An isoleucine lay in one strand of the target, flanked by a glutamate and a second isoleucine, just before the chain ran into a loop. The target was a DUF1488 domain-containing protein from Bradyrhizobium, or possibly one domain of it, and the binder was a 115-residue nanobody. All structures here were modelled, so every effect on binding is a prediction and none was measured.

Target sequence: MDGFKIKIARIEIISPNERGEDLRLAFQFESDQTSFSLPVFLNSREFDDTEVVEVARSKLYEVFRQLCDQCKVWQLSDDERRKLASINARPAS

Starting nanobody: QVQLVESGGGLVQAGGSLRLSCAASGFTISDLSMAWYRQAPGKEREWVAAIDADGGSKKYADSVKGRFTISRDNAKNTVYLQMNSLKPEDTAVYYCYVVLERRYWGQGTQVTVSA

Co-folded model of the target and the binder:
């Protein structure tokens, strides 16, 4: 896995929602194994005009950190991986 | 150099109309979301209207719906705010706004609505 290509596909100015968020940045993530998009919502009152991308990236880091922590119990041991591979390779008869 | 220049503000009586223009330079507006904000004395800056990149979706604050119309002319690289049925509560400095690598604001144009 060679990592992800990450870009900001678009930036939208939106009417403020109940949390005061008035910007939506659509991030695109692409790797050899998967691709997906995530919206990041920002409240422009909370940061300097020059910090848009910086703040959006910081918010994404926290999302990924939380997801990584939540998914850690999904890891298979090397033995579990080997068992799954041998089941899939079994002859049909 | 990114620059937004507003024009068209002034003094008008309640019930009157004004058309604001925002001429953009240093970038092309045709694929960008653009917005108008306003700030009255002693108040926080508030969102007024936004227009999406393709010009099809226009959004307005509840306080201005039915009275204000945002539009764009991509060939002139300009965004407009048509303001009808003006009220004294619409008195504010109006700012044009875009987000690129950072947020950019125009220097603002004063709108004053007398009773």
């Amino acid at each position: 896995m060679d990592g992800f290509k990450i870009k900001i596909a678009r930036i939208e100015i939106i009417s403020p929602n109940e949390r005061g968020e008035d910007l939506r940045l659509a991030f695109q993530f692409e790797s050899d194994q998967t691709s997906f998009s995530l919206p990041v919502f920002l409240n422009s009152r909370e940061f300097d005009d020059t910090e848009v991308v910086e703040v959006a990236r910081s918010k994404l880091y926290e999302v990924f950190r939380q997801l990584c922590d939540q998914c850690k119990v999904w890891q298979l041991s090397d033995d579990e991986r080997r068992k799954l591979a041998s089941i899939n390779a079994r002859p049909a008869s | 150099q990114v620059q937004l220049v507003e024009s068209g503000g002034g003094l008008v009586q309640a019930g009157g109309s004004l058309r604001l223009s925002c001429a953009a330079s240093g970038f092309t507006i045709s694929d960008l979301s653009m917005a108008w904000y306003r700030q009255a004395p002693g108040k926080e800056r508030e969102w007024v209207a936004a227009i999406d990149a393709d010009g099809g979706s226009k959004k307005y604050a509840d306080s201005v719906k039915g009275r204000f119309t945002i539009s764009r002319d991509n060939a002139k690289n300009t965004v407009y705010l048509q303001m009808n049925s003006l009220k004294p509560e619409d008195t504010a400095v109006y700012y044009c706004y875009v987000v690129l690598e950072r947020r950019y604001w125009g220097q603002g144009t004063q709108v004053t609505v007398s009773a």

Residues are numbered sequentially along each chain, without an antibody numbering scheme. Each design was compared with the template, meaning the best sequence up to that point. The first template was the starting nanobody, which had no reliable placement on the target.

## Design 1: V99Y

V99Y, in the binder's CDR3, ranked worse than the template. It traded a compact, branched side chain for a large aromatic one with a hydroxyl. Neither version docked convincingly, so no particular contact could be blamed.

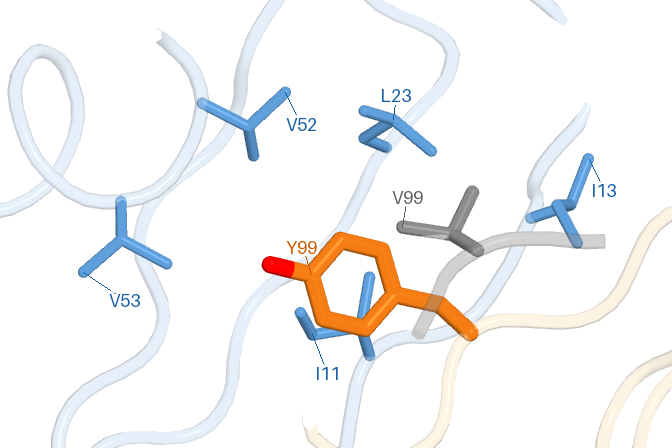
V99Y is shown near target Ile11, Ile13, Leu23, Val52 and Val53, with the old side chain in gray, the new one in orange and target residues in blue. In every panel, a dashed line is a polar contact in that particular model; a bond that most other predictions lack is treated as absent in the text.

## Design 2: Y97R

With Y97R, also in CDR3, the ranking fell. A flexible, positively charged side chain replaced an aromatic ring, and the binder's position remained uncertain. Tyr97 stayed in the template.

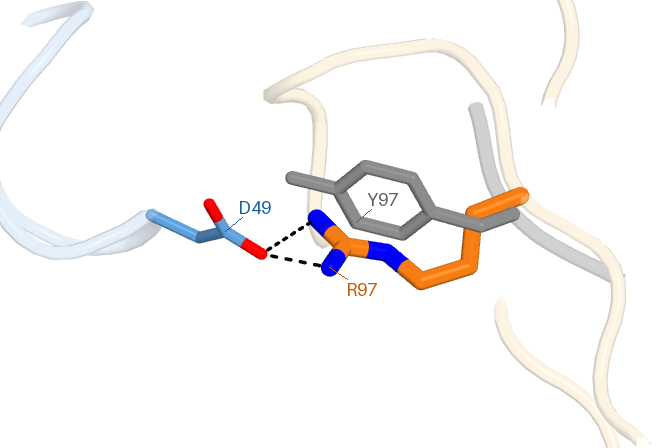
Y97R is shown with target Asp49, the old binder laid onto the new pose.

## Design 3: S33R

The CDR1 substitution S33R was computed to be unfavorable. Arginine offers far more reach than serine and can pair with acidic groups, but no dependable binding mode emerged in which to judge either property.

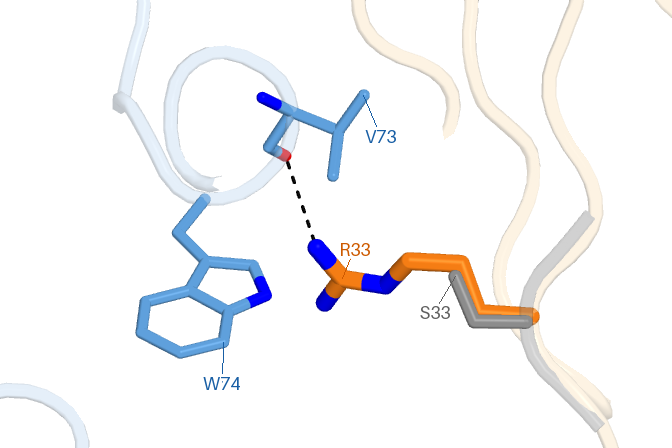
S33R is shown with target Val73 and Trp74, the old binder superimposed on the new pose.

## Design 4: S33K

S33K ranked below the template. Lysine carries the same charge as arginine on a slimmer chain, and it too left the placement unresolved. A long, basic side chain did not appear to help at this position.

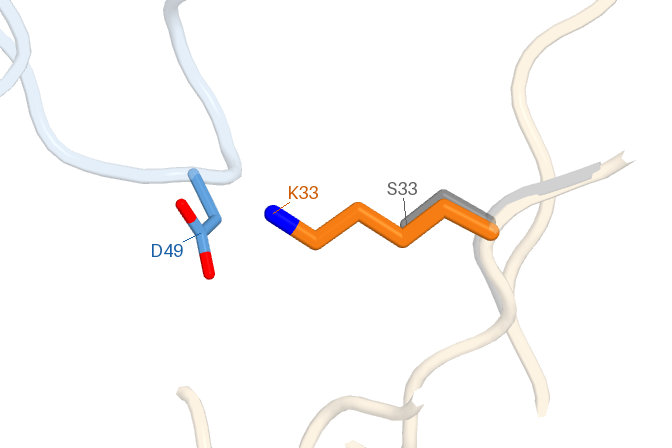
S33K is shown with target Asp49, the old binder laid onto the new pose.

## Design 5: S33G

S33G weakened the modelled interaction. Glycine removes the side chain and loosens the backbone, but without a trustworthy complex those effects could not be separated. The binder kept Ser33.

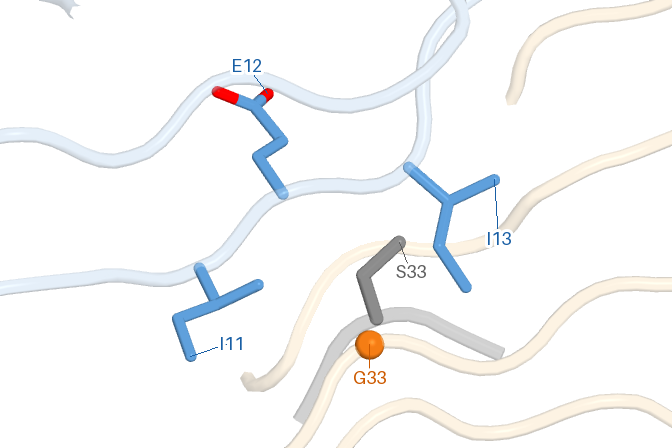
S33G is shown beside target Ile11, Glu12 and Ile13.

## Design 6: E101A

E101A, in CDR3, ranked worse. Removing a negative charge and most of the side chain did not settle the binder on the target, and there were no reliable contacts to explain the decline.

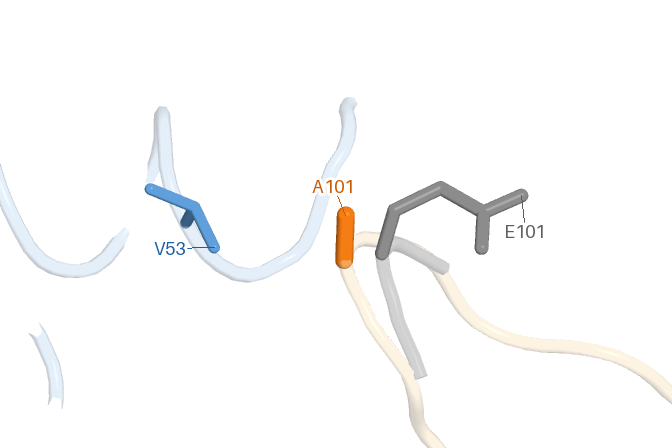
E101A is shown near target Val53.

## Design 7: Y97F

Y97F ranked better and became the template. The binder now had a credible placement, with its Phe97 resting against target Ile13 and Leu23, both in strands, and Ser44 in a loop.

The only chemical difference was the loss of the tyrosine hydroxyl. Burying such a group among aliphatic side chains is costly unless it finds a hydrogen-bond partner, so a plain ring probably suited this patch better. That reading also fitted the earlier decline with the charged arginine.

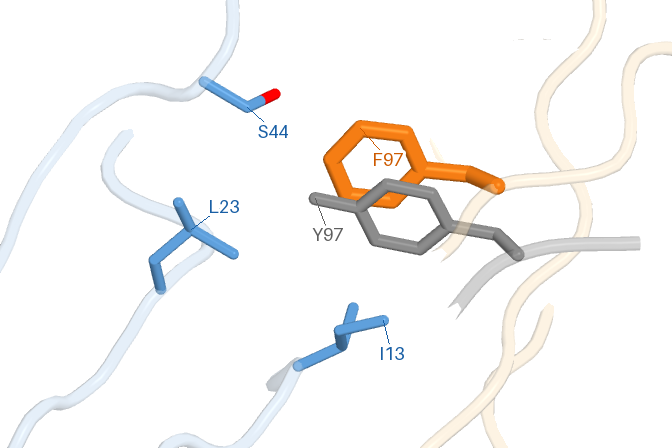
Y97F is shown with target Ile13, Leu23 and Ser44.

## Design 8: A50L

The modelled interaction got weaker with A50L, in CDR2. The binder's Ala50 had rested on target Ile13, whereas the leucine version could no longer be placed with confidence. Leucine is also hydrophobic, so size was the likelier problem: a methyl group may have been all that fitted.

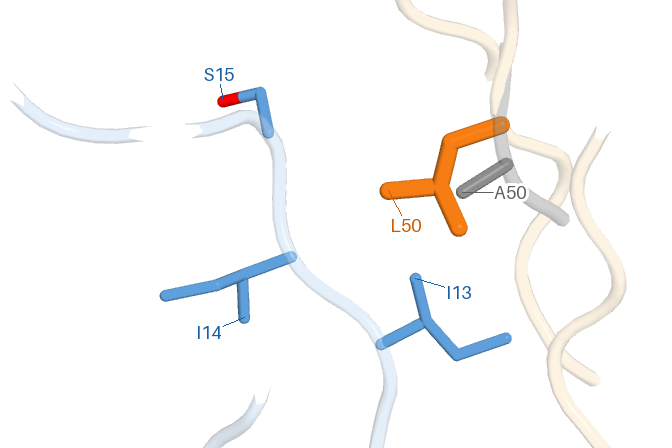
A50L is shown beside target Ile13, Ile14 and Ser15.

## Design 9: V99D

V99D ranked far worse. In the template, the binder's Val99 sat against target Ile11, Leu23 and the helical Val52, an entirely nonpolar group. With aspartate the defined binding mode disappeared, plausibly because a carboxylate would have to shed its water there with no compensating partner.

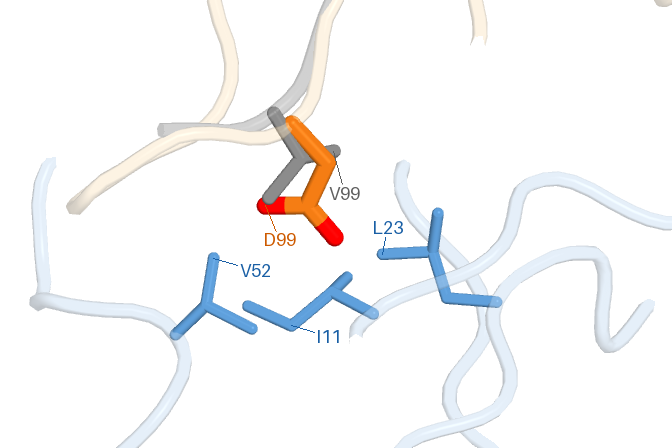
V99D is shown with target Ile11, Leu23 and Val52, the variant laid onto the earlier design's pose.

## Design 10: V99K

V99K was computed to be strongly unfavorable. Valine's contacts with target Ile11, Leu23 and Val52 again gave way to an uncertain placement. Since both charges fared badly, and tyrosine had ranked worse in the starting sequence, position 99 seemed to need a compact, nonpolar side chain.

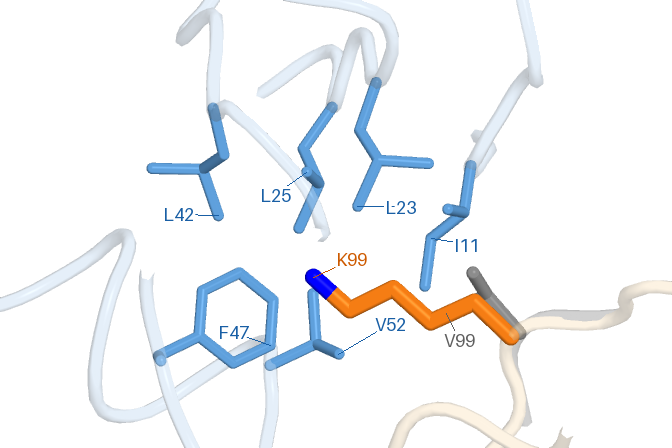
V99K is shown among target Ile11, Leu23, Leu25, Leu42, Phe47 and Val52, the variant laid onto the earlier design's pose.

## Design 11: A35V

A35V, in CDR1, made the modelled interaction much weaker. The binder's Ala35 had lain against target Ile13, and with valine no convincing complex formed. As at position 50, extra bulk probably crowded the space that this isoleucine occupied.

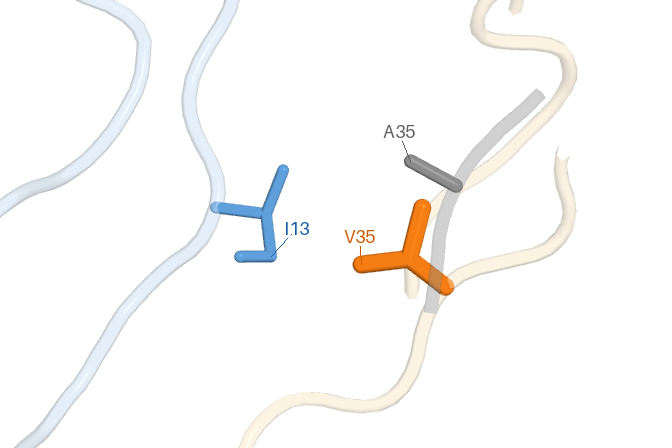
A35V is shown next to target Ile13.

## Design 12: R103Q

R103Q, in CDR3, ranked better and was carried forward alongside Y97F. The binder's Arg103 had hydrogen-bonded to the backbone of target Ser44, Phe47 and Asp48, leaned on the latter two, and formed a salt bridge with Asp48. Gln103 kept the bonds to Ser44 and Phe47 and lay against both, while giving up Asp48.

The contacts alone did not explain the gain. Exposed salt bridges are often worth little, however, and the smaller amide may have fitted this target loop more easily than the broad guanidinium group.

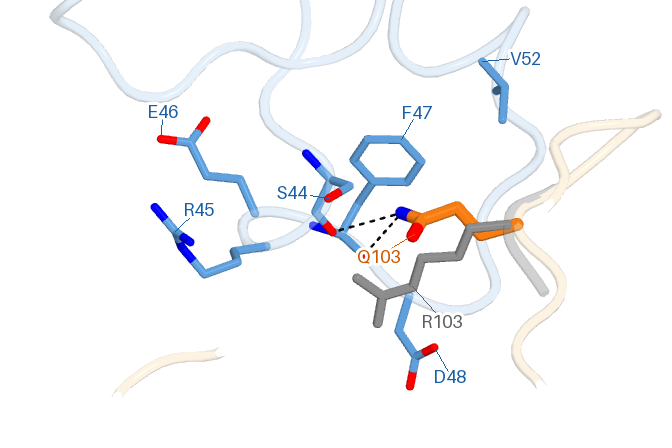
R103Q is shown with target Ser44, Arg45, Glu46, Phe47, Asp48 and Val52.

## Design 13: Q103H

Q103H ranked worse than the glutamine template. Histidine preserved the hydrogen bonds to the backbone of target Ser44 and Phe47 and added contact with Asp48. Elsewhere, binder Glu44 came against target Arg45, and binder Phe97 regained contact with target Ser44. These additions did not account for the decline, though a rigid ring may have adapted less well to the loop. Gln103 was retained.

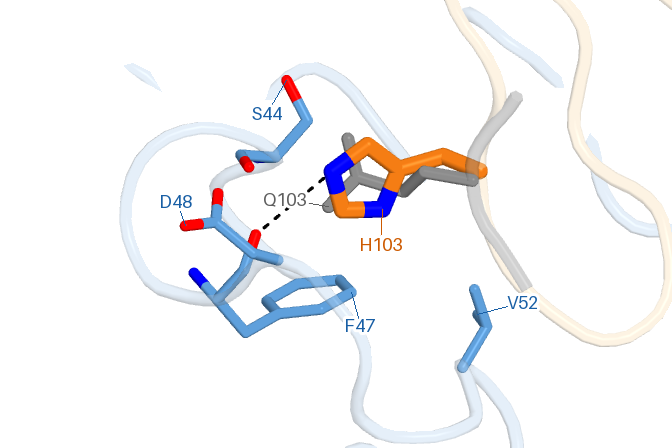
Q103H is shown with target Ser44, Phe47, Asp48 and Val52.

## Design 14: Q103K

With Q103K the modelled interaction got stronger, and this design became the template. Lys103 kept glutamine's contacts with target Ser44 and Phe47, including the hydrogen bonds to their backbone. It also reached target Val52 and Asp49, making both a salt bridge and a backbone-to-backbone hydrogen bond with the aspartate.

Its neighbors shifted too. Binder Arg102 settled against target Asp49 and Thr50, while binder Glu101 lost its contact with Glu51 and its backbone hydrogen bond to Val52. Charge alone was unlikely to explain the gain, since arginine had ranked below glutamine. Lysine's narrow, flexible chain probably delivered that charge in a better position.

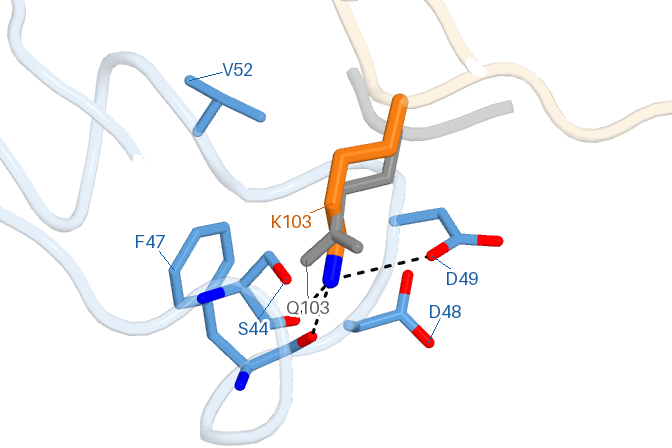
Q103K is shown with target Ser44, Phe47, Asp48, Asp49 and Val52.

## Design 15: A35V

A35V, now made in the Lys103 template, ranked far worse. Once more the binder's Ala35 had touched target Ile13, and valine left the complex without a reliable arrangement. The improved CDR3 did not offset what appeared to be a tight limit on size.

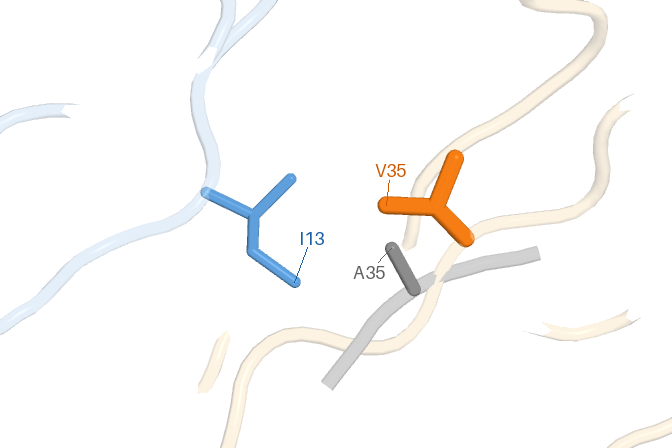
A35V is shown beside target Ile13.

## Design 16: A53P

The CDR2 substitution A53P was computed to be unfavorable. The binder's Ala53 had only grazed target Glu12, and proline brushed Arg10 instead. Binder Asp52 moved close to the like-charged Glu12. In CDR3, Arg102 lost target Thr50 and Lys103 lost its backbone hydrogen bond to Asp49, although Glu101 recovered its bond to Val52. Proline's constrained backbone may have shifted the binder enough to disturb these distant contacts.

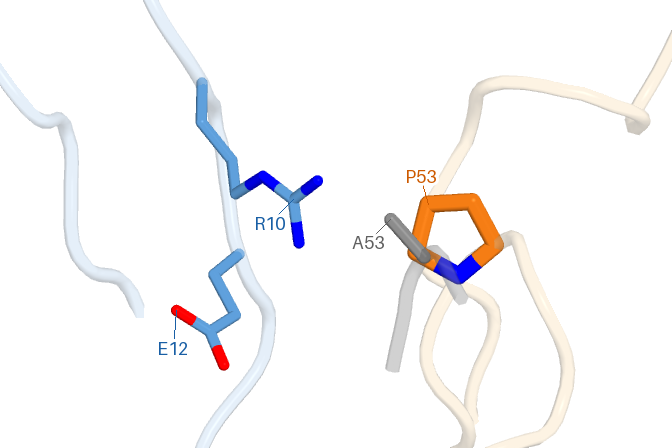
A53P is shown near target Arg10 and Glu12.

## Design 17: D52L

D52L, in CDR2, left the ranking essentially unchanged. The binder's Asp52 had made only marginal contact with target Glu12, whereas leucine lay against it, and framework Trp47 gained a hydrogen bond to the backbone of target Ile14. Removing an acid near a glutamate might have been expected to help, but a nonpolar side chain beside a charged one may have offered little in return. The template kept Asp52.

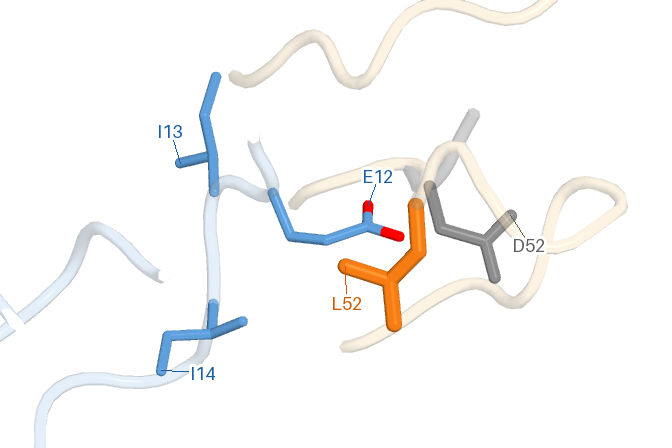
D52L is shown with target Glu12, Ile13 and Ile14.

## Design 18: S33G

In the Lys103 template, S33G ranked worse. The binder's Ser33 had rested against target Glu12 and hydrogen-bonded both to it and to the backbone of Ile13. Glycine managed only a faint contact with Ile13. Together with the earlier arginine and lysine results, this suggested that a short, polar side chain best suited this stretch of strand.

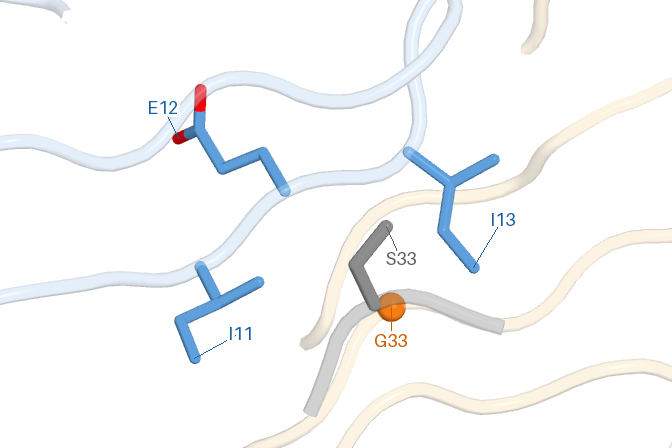
S33G is shown with target Ile11, Glu12 and Ile13.

## Design 19: K103W

K103W made the modelled interaction far weaker. Tryptophan spread across target Leu23, Ser44, Phe47, Asp48 and Asp49, but kept neither lysine's hydrogen bonds nor its salt bridge. Binder Val99 also lost contact with target Val52. The bulky indole probably displaced its surroundings while leaving the loop's polar groups unsatisfied.

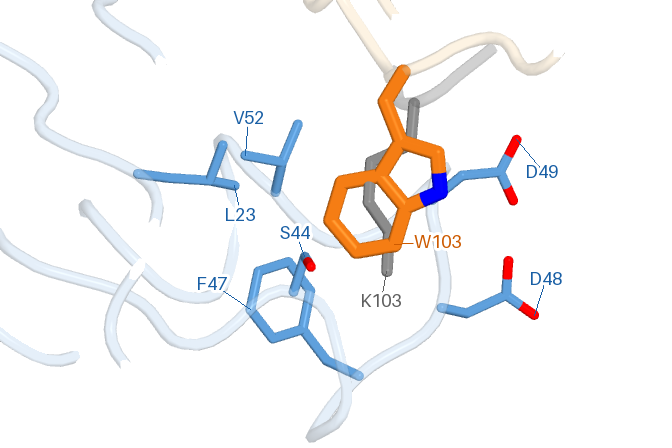
K103W is shown with target Leu23, Ser44, Phe47, Asp48, Asp49 and Val52.

## What the target wanted

The best sequence was design 14, which differed from the start by Y97F + R103K. It ranked far better than the starting nanobody, and its predicted interface was moderately confident.

Final nanobody: QVQLVESGGGLVQAGGSLRLSCAASGFTISDLSMAWYRQAPGKEREWVAAIDADGGSKKYADSVKGRFTISRDNAKNTVYLQMNSLKPEDTAVYYCFVVLERKYWGQGTQVTVSA

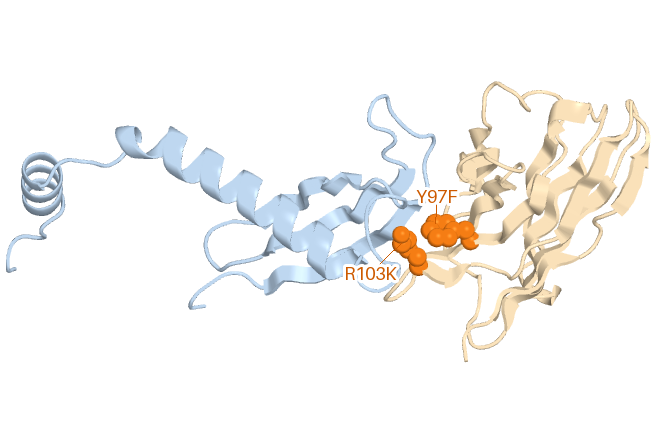
The whole final complex is shown with the target in pale blue, the binder in pale orange and the side chains that differ from the start as orange spheres.

The predictions favored a close, nonpolar fit around target Ile13 and the neighboring Ile11, Leu23 and Val52. On the binder, this meant a ring without a hydroxyl at 97, a compact hydrophobic residue at 99, and alanines at 35 and 50. The framework contributed as well, with Tyr37 touching Ile13 and Trp47 lying along target Ile14, Ser15 and Pro16, although neither was varied.

Around that core, the models preferred well-placed polar groups. Binder Ser33 bonded to target Glu12 and the Ile13 backbone, and the slender Lys103 engaged the backbone of Ser44 and Phe47 while pairing with Asp49. Binder Arg102 and Trp105 also held Asp49, Tyr37 bonded to target Asp22, and Glu44 paired with target Arg45, though their individual worth went untested.

The predictions disfavored charge at 97 or 99, added bulk at 35, 50 or 99, glycine or long basic side chains at 33, proline at 53, and rings at 103. Matching the size and polarity of each side chain to its patch of target appeared to matter more than adding contacts.